# Refining a minibinder against a RelE/StbE family toxin

The target was a bacterial addiction module toxin of the RelE/StbE family: MRVFKNSWFQRFAKKEGITDEVLLEAVTRAEQGLIDADLGGGVIKQRIAKQGKGKSSGYRSIIIFKKGDKAFFVFGFPKNQRQNISEEELAAFKKLAKEVFKLSDELIVAAIANGTWIEVSIDE

The starting design was a 66-residue minibinder with three helices: QKLSKEQRAAIFTAKMGEAADAFDGSEESPKLFMAAVIKVVKDYLRAAKLNGLKDELEDEEEEEEQ

This is the structural model for those sequences.
């Protein structure tokens, strides 16, 4: 499984204290069928607990495009700021996901080189 | 010269990357970023409709067979 994030999400994760290890765990849970919300079109929403006292103390919702062996982190919000994404936002994410899933491995390499996607890896 | 579906997808996703860069580090503007995402998608679909690009407006079966 290869995992990516956009630059906005990288800054969101840094601000929220969400490490790359936590992101990889969220993808692993999705691979095991533990998906908090399957929004269709390869778009899923996962909850990430705040670090510290435990998962019940609060969480953030994150939006992931997942198909095949790839997962792309694209958006996130803390629960106290928003309850969910709108229908218009979801429709836009579904179209974006469809286009992201068209990218060949070669075009993903180019996108990493130009900063469109940032690959998440702990072992590298 | 016509761009392939894959090349058009790369251009479109690069525009989303530019939107992501535009809202770096300011206060969370999840709403501002999402508004930019929606605008980029709407502009892409409008351009596809004006140029008669069926592929960009409908699902492609050949993309799923790759």
């Amino acid at each position: 499984m290869r995992v990516f994030k956009n630059s906005w999400f990288q800054r969101f994760a840094k601000k929220e204290g969400i490490t790359d290890e936590v992101l990889l765990e969220a993808v692993t849970r999705a691979e095991q069928g533990l998906i908090d919300a399957d929004l269709g079109g390869g778009v899923i929403k996962q909850r990430i607990a705040k670090q510290g006292k435990g998962k019940s103390s609060g969480y953030r919702s994150i939006i992931i495009f997942k198909k095949g062996d790839k997962a792309f982190f694209v958006f996130g919000f803390p629960k106290n700021q928003r309850q969910n994404i709108s229908e218009e936002e979801l429709a836009a994410f579904k179209k974006l996901a469809k286009e992201v899933f068209k990218l060949s491995d070669e075009l993903i390499v180019a996108a990493i080189a130009n900063g469109t996607w940032i690959e998440v890896s702990i072992d590298e | 010269q016509k761009l392939s579906k894959e090349q058009r997808a790369a251009i479109f996703t690069a525009k989303m990357g530019e939107a992501a860069d535009a809202f770096d580090g300011s206060e969370e503007s999840p709403k501002l970023f999402m508004a930019a995402v929606i605008k980029v998608v709407k502009d892409y679909l409008r351009a596809a409709k004006l140029n008669g690009l069926k592929d960009e407006l409908e699902d492609e079966e050949e993309e799923e067979e790759q």

The site had a hydrophobic middle and charged edges. The binder's first helix lay along target Leu96, Val100 and Leu107, while its second covered the target aromatics Trp8, Phe75 and Phe93 and reached the acidic pair Glu88 and Glu89. The very acidic third helix approached target Lys95 and Lys98.

All structures and binding outcomes here were computed, and none has been measured. Each design added substitutions to the baseline, meaning the best binder up to that point.

## 1. F12D, A14V, M34H

Honestly, the F12D, A14V, M34H mutant looked like a big step backward in the prediction. Binder Phe12 had rested against target Leu96 and Glu99, and Met34 against target Phe75, Glu89 and Phe93, whereas Ala14 only grazed the surface. No reliable complex emerged. Putting polar groups into two hydrophobic contacts was the likely problem, though their effects could not be separated.

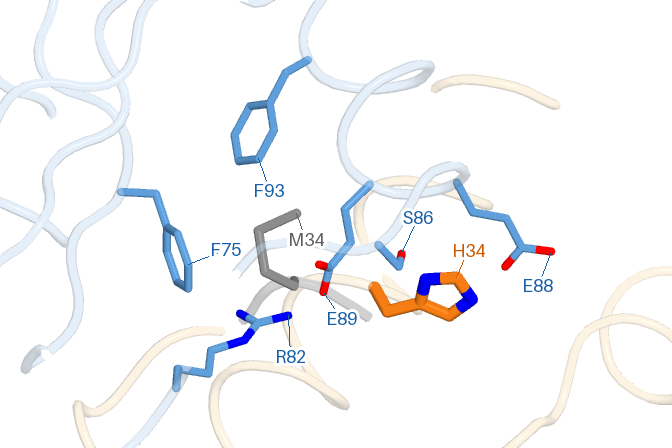
M34H among target Phe75, Glu89 and Phe93, with the old side chain gray, the new one orange and target residues blue. Here and below, any dashes link polar atoms that lie close in one sampled model; the text counts only contacts that most of the models share.

## 2. T13H, F23I, V37M

According to the prediction, the T13H, F23I, V37M variant bound worse than the baseline. In helix 1, His13 kept Thr13's contact with target Val100 and hydrogen-bonded to the target's Glu99 backbone. Two formerly marginal positions also engaged: Ile23 met target Trp8, and Met37 met target Phe75, Phe93 and Leu96. However, binder Ala9 and Ala20 lost contacts, so the added bulk may have displaced helix 1.

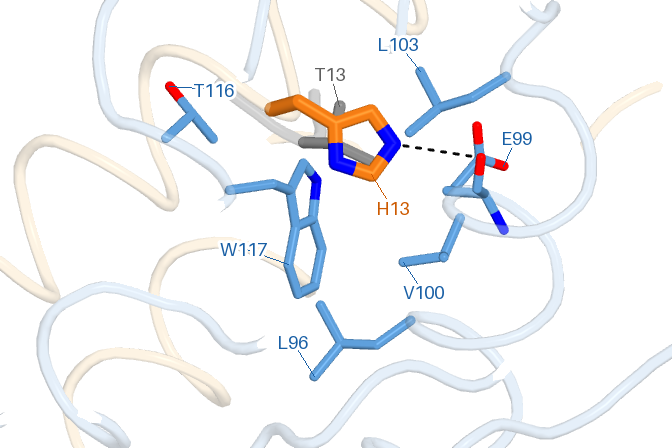
T13H beside target Glu99, Val100 and Leu103.

## 3. P30E, M34L

As a result of P30E and M34L, predicted affinity increased. Early in helix 2, Glu30 preserved the proline's contacts with target Trp8 and Phe75 and added a salt bridge to target Arg82. Leu34 took over the methionine's place against target Phe75, Glu89 and Phe93. Glutamate plausibly suited this edge because its methylenes can cover aromatic rings while its tip stays exposed, but either substitution could have supplied the gain. Both were carried forward.

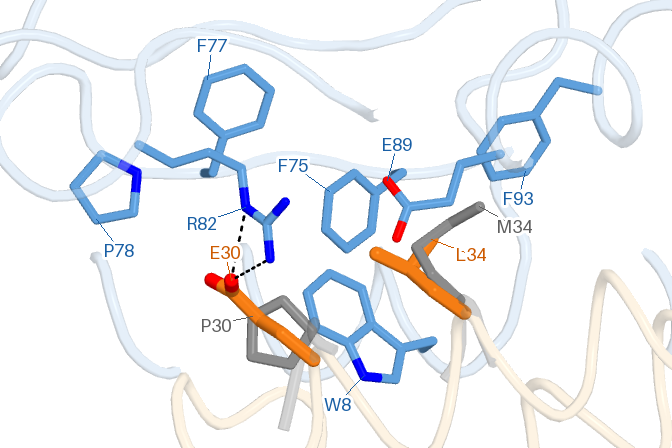
P30E and M34L with target Trp8, Phe75, Arg82, Glu89 and Phe93.

## 4. A20L, D21A, L34M

Introduced into the new baseline, A20L, D21A and L34M produced a large loss in predicted binding, and the binder could not be placed with confidence. At the end of helix 1, Ala20 had fitted against target Asn6 and Trp8, perhaps leaving no room for leucine. D21A removed the carboxylate that paired with target Arg11. Since the starting design had accommodated Met34, the helix 1 changes were the stronger suspects.

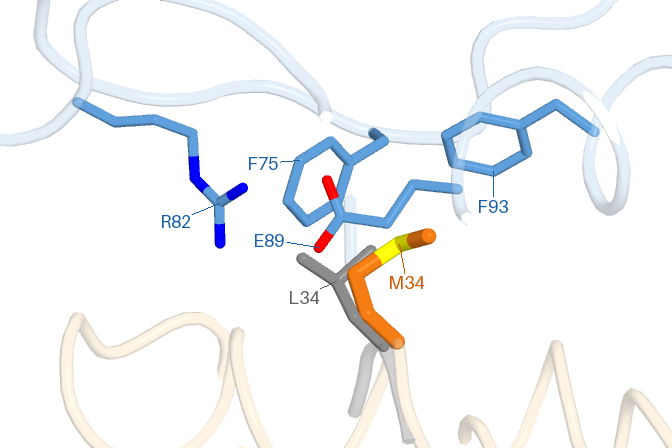
L34M beside target Phe75, Arg82, Glu89 and Phe93.

## 5. G25D, E27Y, L45W

The binder with G25D, E27Y and L45W was expected to bind much less avidly than the baseline. Tyr27 removed a negative charge near target Glu16 but gave up a hydrogen bond to target Gln81. Trp45 only brushed target Lys95, where leucine had packed, and Asp25 found no lasting partner. Losing the flexible glycine may have distorted the loop, since nearby binder Asp21 and Ser29 both lost hydrogen bonds to the target.

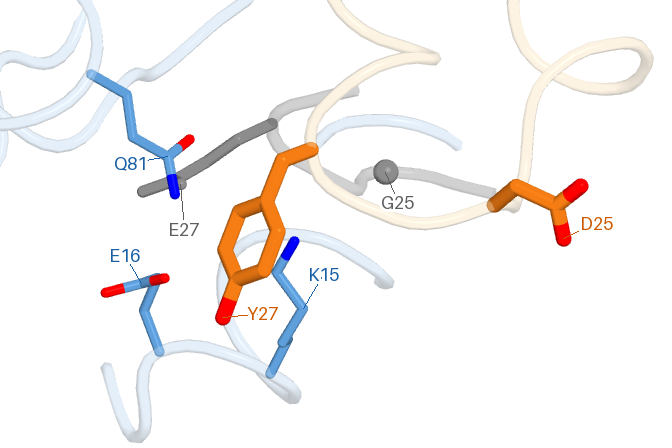
G25D and E27Y near target Lys15, Glu16 and Gln81, with the old binder laid onto the new pose.

## 6. A14K, D59E

So here was the deal with the A14K, D59E variant: it was predicted to bind worse. Lys14 reached target Asn114 from a helix 1 position that had hardly been engaged. In helix 3, however, Asp59 had formed salt bridges with target Lys95 and Lys98, and Glu59 held neither. Those lost pairings probably outweighed the new contact, even though glutamate preserved the charge.

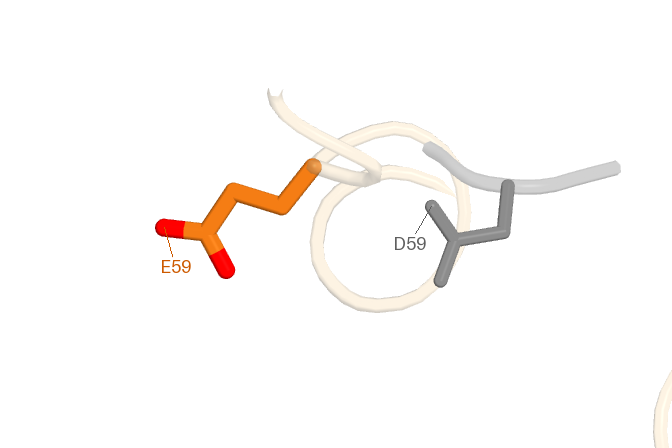
D59E, with the old binder laid onto the new pose and no target residue close enough to draw.

## 7. E30Q, Y44K, E63L

Frankly, the E30Q, Y44K, E63L mutant looked like a major setback as modelled. Gln30 still covered target Trp8 and Phe75, but hydrogen bonds to target Gln81 and Arg82 replaced the salt bridge. Lys44 turned the tyrosine's hydrogen bond with target Glu99 into a salt bridge, and position 63 remained unengaged. Binder Ser29 lost its bond to target Trp8 as nearby contacts shifted. These exchanges did not obviously explain so large a drop.

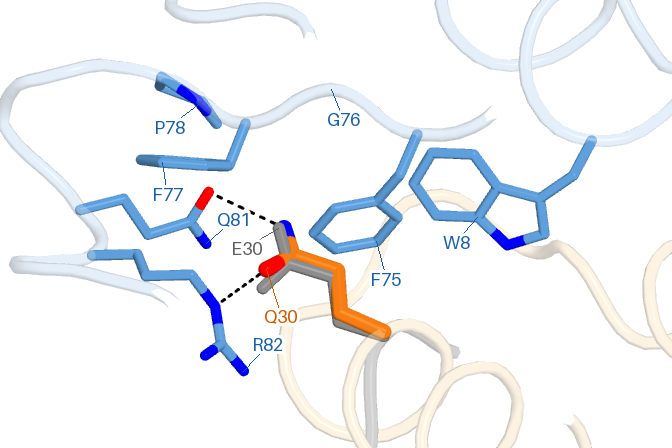
E30Q among target Trp8, Phe75, Gln81 and Arg82.

## 8. E6D, E30L

The prediction had the E6D, E30L variant binding far worse than the baseline, with no dependable docking arrangement. Binder Glu6 had set the start of helix 1 against target Ser104 and Leu107, and aspartate may have been too short to do so. Leu30 could in principle cover the aromatics, but could not pair with target Arg82.

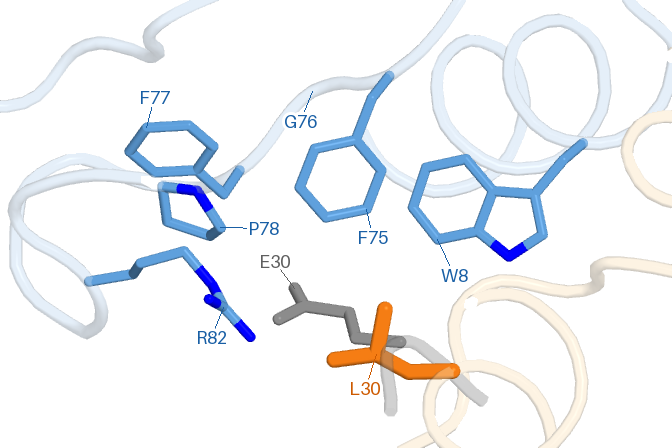
E30L near target Trp8, Phe75 and Arg82, with the variant laid onto the earlier design's pose.

## 9. D24Q, S29L, I38Y

With D24Q, S29L and I38Y, computed affinity fell sharply, and the binder's position became uncertain. In the baseline, loop residue Asp24 had touched target Lys15, Ser29 had hydrogen-bonded to target Trp8, and Ile38 had lain against target Glu88 and Glu89. Leucine lacks serine's hydroxyl, and tyrosine may have been too large for that part of helix 2.

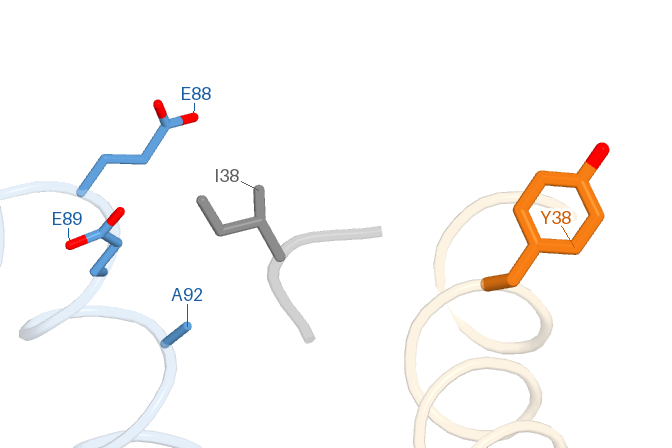
I38Y near target Glu88, Glu89 and Ala92, with the variant laid onto the earlier design's pose.

## 10. L34H, K42A, D55A

Adding L34H, K42A and D55A to the baseline produced a heavy loss in predicted binding and left no convincing complex. Histidine again put a polar ring at the position facing target Phe75 and Phe93. K42A also removed helix 2's salt bridge to target Glu88. Binder Asp55 had made a backbone hydrogen bond with target Lys98, so all three positions had something to lose.

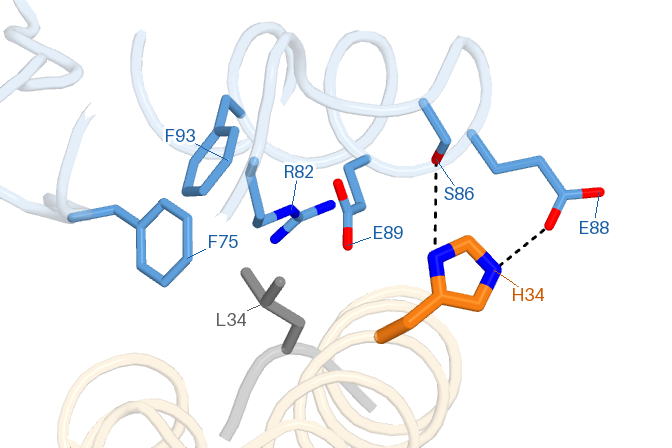
L34H among target Phe75, Glu88, Glu89 and Phe93.

## 11. Y44K, E60F, E63L

The binder with Y44K, E60F and E63L was expected to bind more avidly than the baseline. Two idle helix 3 glutamates became contact residues: Phe60 leaned on target Lys95, and Leu63 on target Lys94, Lys95 and Lys98. Binder Asp59 and Glu62 gained salt bridges, while Lys44 left target Glu99 for Lys95.

Lysine's long hydrocarbon stem makes a reasonable packing surface. Leu63 had found no partner in design 7, so Phe60 may have helped seat the helix, although that earlier design also carried E30Q. This became the baseline.

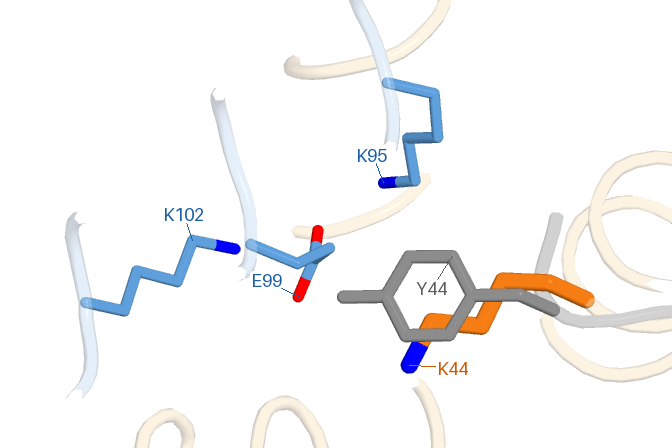
Y44K beside target Lys95, Glu99 and Lys102.

## 12. T13I, E30P, L63E

The story with the T13I, E30P, L63E variant was that it bound far worse in the prediction, with no trustworthy placement. The two reversions removed the charge that paired with target Arg82 and the leucine lying across the target lysines. Binder Thr13 had sat against target Val100 and Leu103, apparently suitable neighbours for isoleucine, but the effect of T13I could not be read separately.

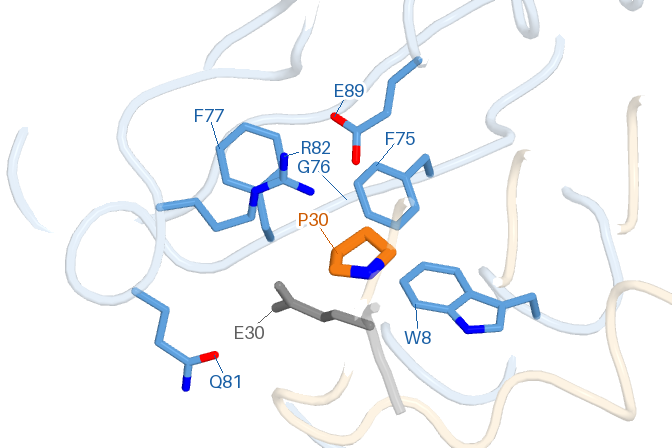
E30P beside target Trp8, Phe75 and Arg82.

## 13. M16Q, E62N

Honestly, the modelled M16Q, E62N mutant looked like a long step backward. Gln16 in helix 1 still touched target Leu96, as methionine had, but pressing an amide against a leucine probably carried a desolvation cost. Asn62 lost the glutamate's salt bridge and only skimmed target Lys98. The partners changed little, but the chemistry was less complementary at both positions.

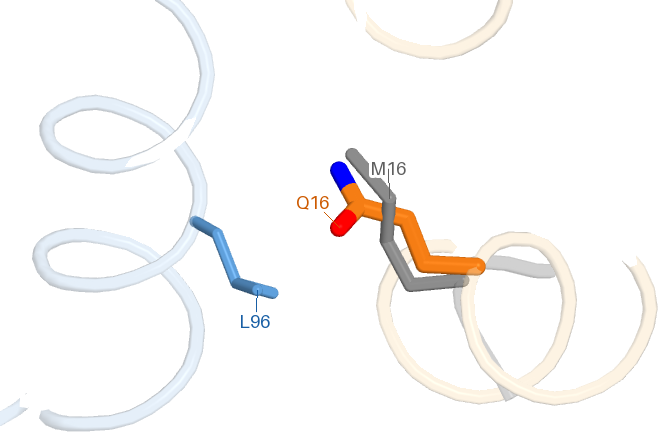
M16Q against target Leu96.

## 14. A14K, K31E, D59E

According to the prediction, the A14K, K31E, D59E variant bound better than the baseline. Glu59 kept the aspartate's salt bridge to target Lys102 and added one to target Lys95. Lys14 remained peripheral. Glu31 made no stable contact, though replacing a lysine near target Arg82 may have eased repulsion.

A14K and D59E together had hurt in design 6. The difference could reflect K31E, or a remodelled helix 3 that now held Glu59 within reach of its partners. All three substitutions were kept.

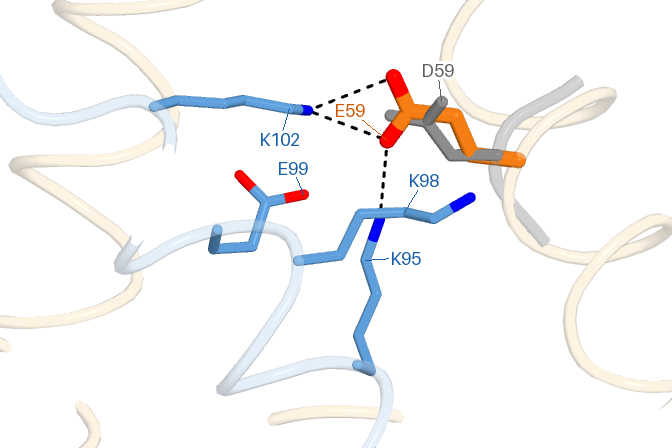
D59E among target Lys95, Lys98, Glu99 and Lys102.

## 15. F23H, K44Q, L63I

As a result of F23H, K44Q and L63I, predicted affinity decreased greatly. His23 retained the loop's backbone hydrogen bond with target Arg11 and added contact with target Trp8, while Ile63 extended the leucine's footprint to target Ala91 and Lys98. Gln44, however, largely withdrew from target Lys95 and Glu99. Binder Glu56 also came near target Glu99, so losing the lysine may have left repulsion between acids unshielded.

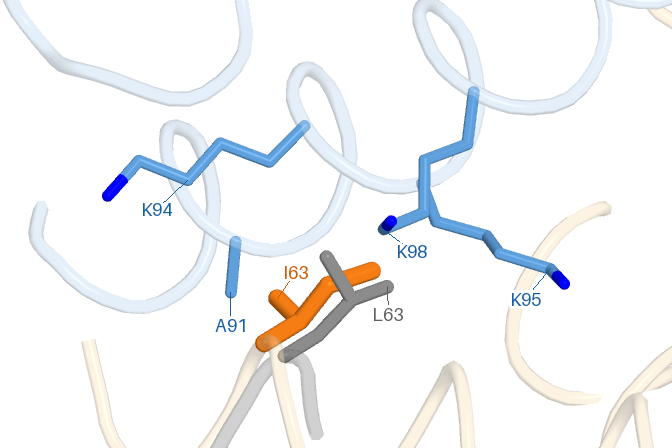
L63I beside target Ala91, Lys94, Lys95 and Lys98.

## 16. M16L, E30M, L34M

Introduced into the baseline, M16L, E30M and L34M produced a steep loss in computed binding, without a well-defined complex. Met16 had contacted target Leu96, and Leu34 target Phe75, Glu89 and Phe93. Glu30 had covered target Trp8 and Phe75, though by now without its salt bridge. All the replacements were hydrophobic, which suggests that shape or a polar tip mattered too.

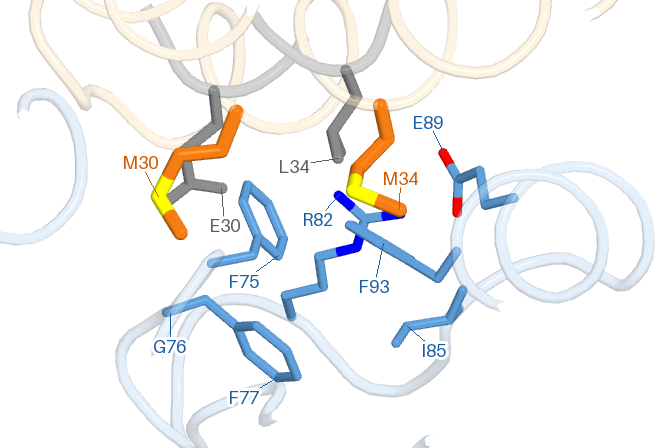
E30M and L34M near target Phe75, Arg82, Glu89 and Phe93.

## 17. E6W, A9R, L34H

The binder with E6W, A9R and L34H was predicted to bind far less avidly, and its orientation was unresolved. E6W removed a residue that hydrogen-bonded to target Ser104. A9R put a long cation where alanine had fitted against target Glu99 and Lys102, possibly crowding them. His34 once more replaced a hydrophobic partner of the target's phenylalanines.

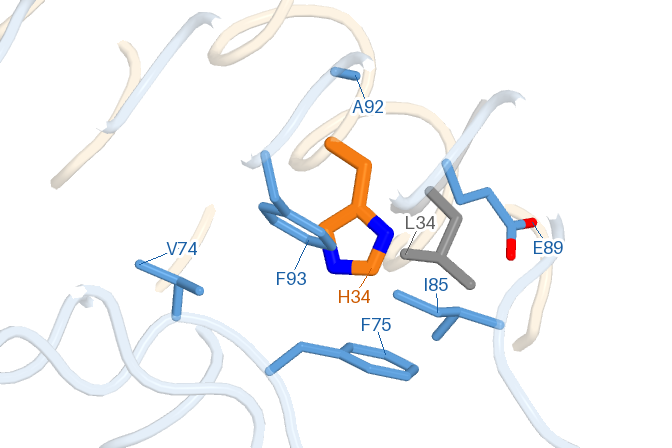
L34H near target Phe75, Glu89 and Phe93, with the variant laid onto the earlier design's pose.

## 18. E30V, I38Y, F60Q

Here was the deal with the E30V, I38Y, F60Q variant: its predicted binding was much worse, with no credible pose to inspect. Valine offered less reach than Glu30 toward target Trp8 and Phe75, tyrosine again added bulk beside target Glu88 and Glu89, and F60Q removed the ring that had rested on target Lys95. Any of these could have contributed.

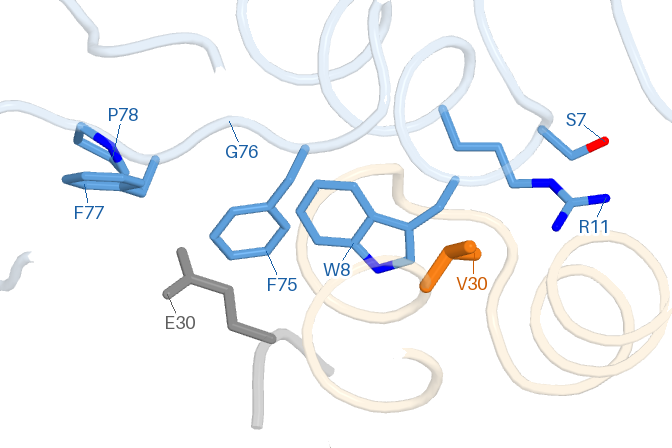
E30V near target Trp8, Phe75 and Phe77, with the variant laid onto the earlier design's pose.

## The best design and what the target wanted

Design 14 was the best overall, with a confidently modelled interface and far better predicted binding than the start. It carried A14K, P30E, K31E, M34L, Y44K, D59E, E60F and E63L.

Its sequence was: QKLSKEQRAAIFTKKMGEAADAFDGSEESEELFLAAVIKVVKDKLRAAKLNGLKDELEEFEELEEQ

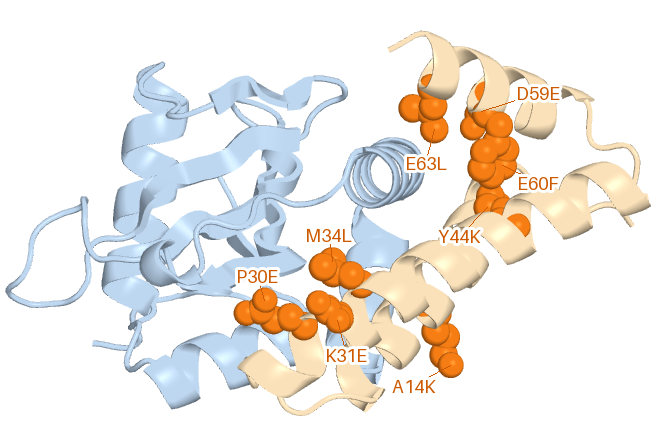
The final complex, with the target pale blue, the binder pale orange and side chains that differ from the start as orange spheres.

Because substitutions always came in groups, preferences at single positions remain inferences. The predictions favored a hydrophobic core, with binder Phe12 and Met16 on target Leu96, and binder Phe33, Leu34 and Val37 over the target's Trp8, Phe75 and Phe93 patch. Glutamate was favored at binder position 30: every design that replaced it fared much worse, even when the baseline no longer showed its salt bridge.

Around that core, the predictions favored small residues at binder positions 9, 13 and 20, glycine at 25 and isoleucine at 38. They also favored keeping the polar links from binder Glu6, Asp21, Ser29 and Lys42 to target Ser104, Arg11, Trp8 and Glu88, respectively. The target's lysine-rich stretch was best matched by a mixture, with binder Phe60 and Leu63 against the stems, Glu59 and Glu62 pairing with the charges, and Lys44 beside target Glu99.

The changes to avoid, on these predictions, were polar residues at binder positions 12, 16 and 34, extra bulk at the close-fitting positions, and removal of the charges that formed salt bridges around the edge.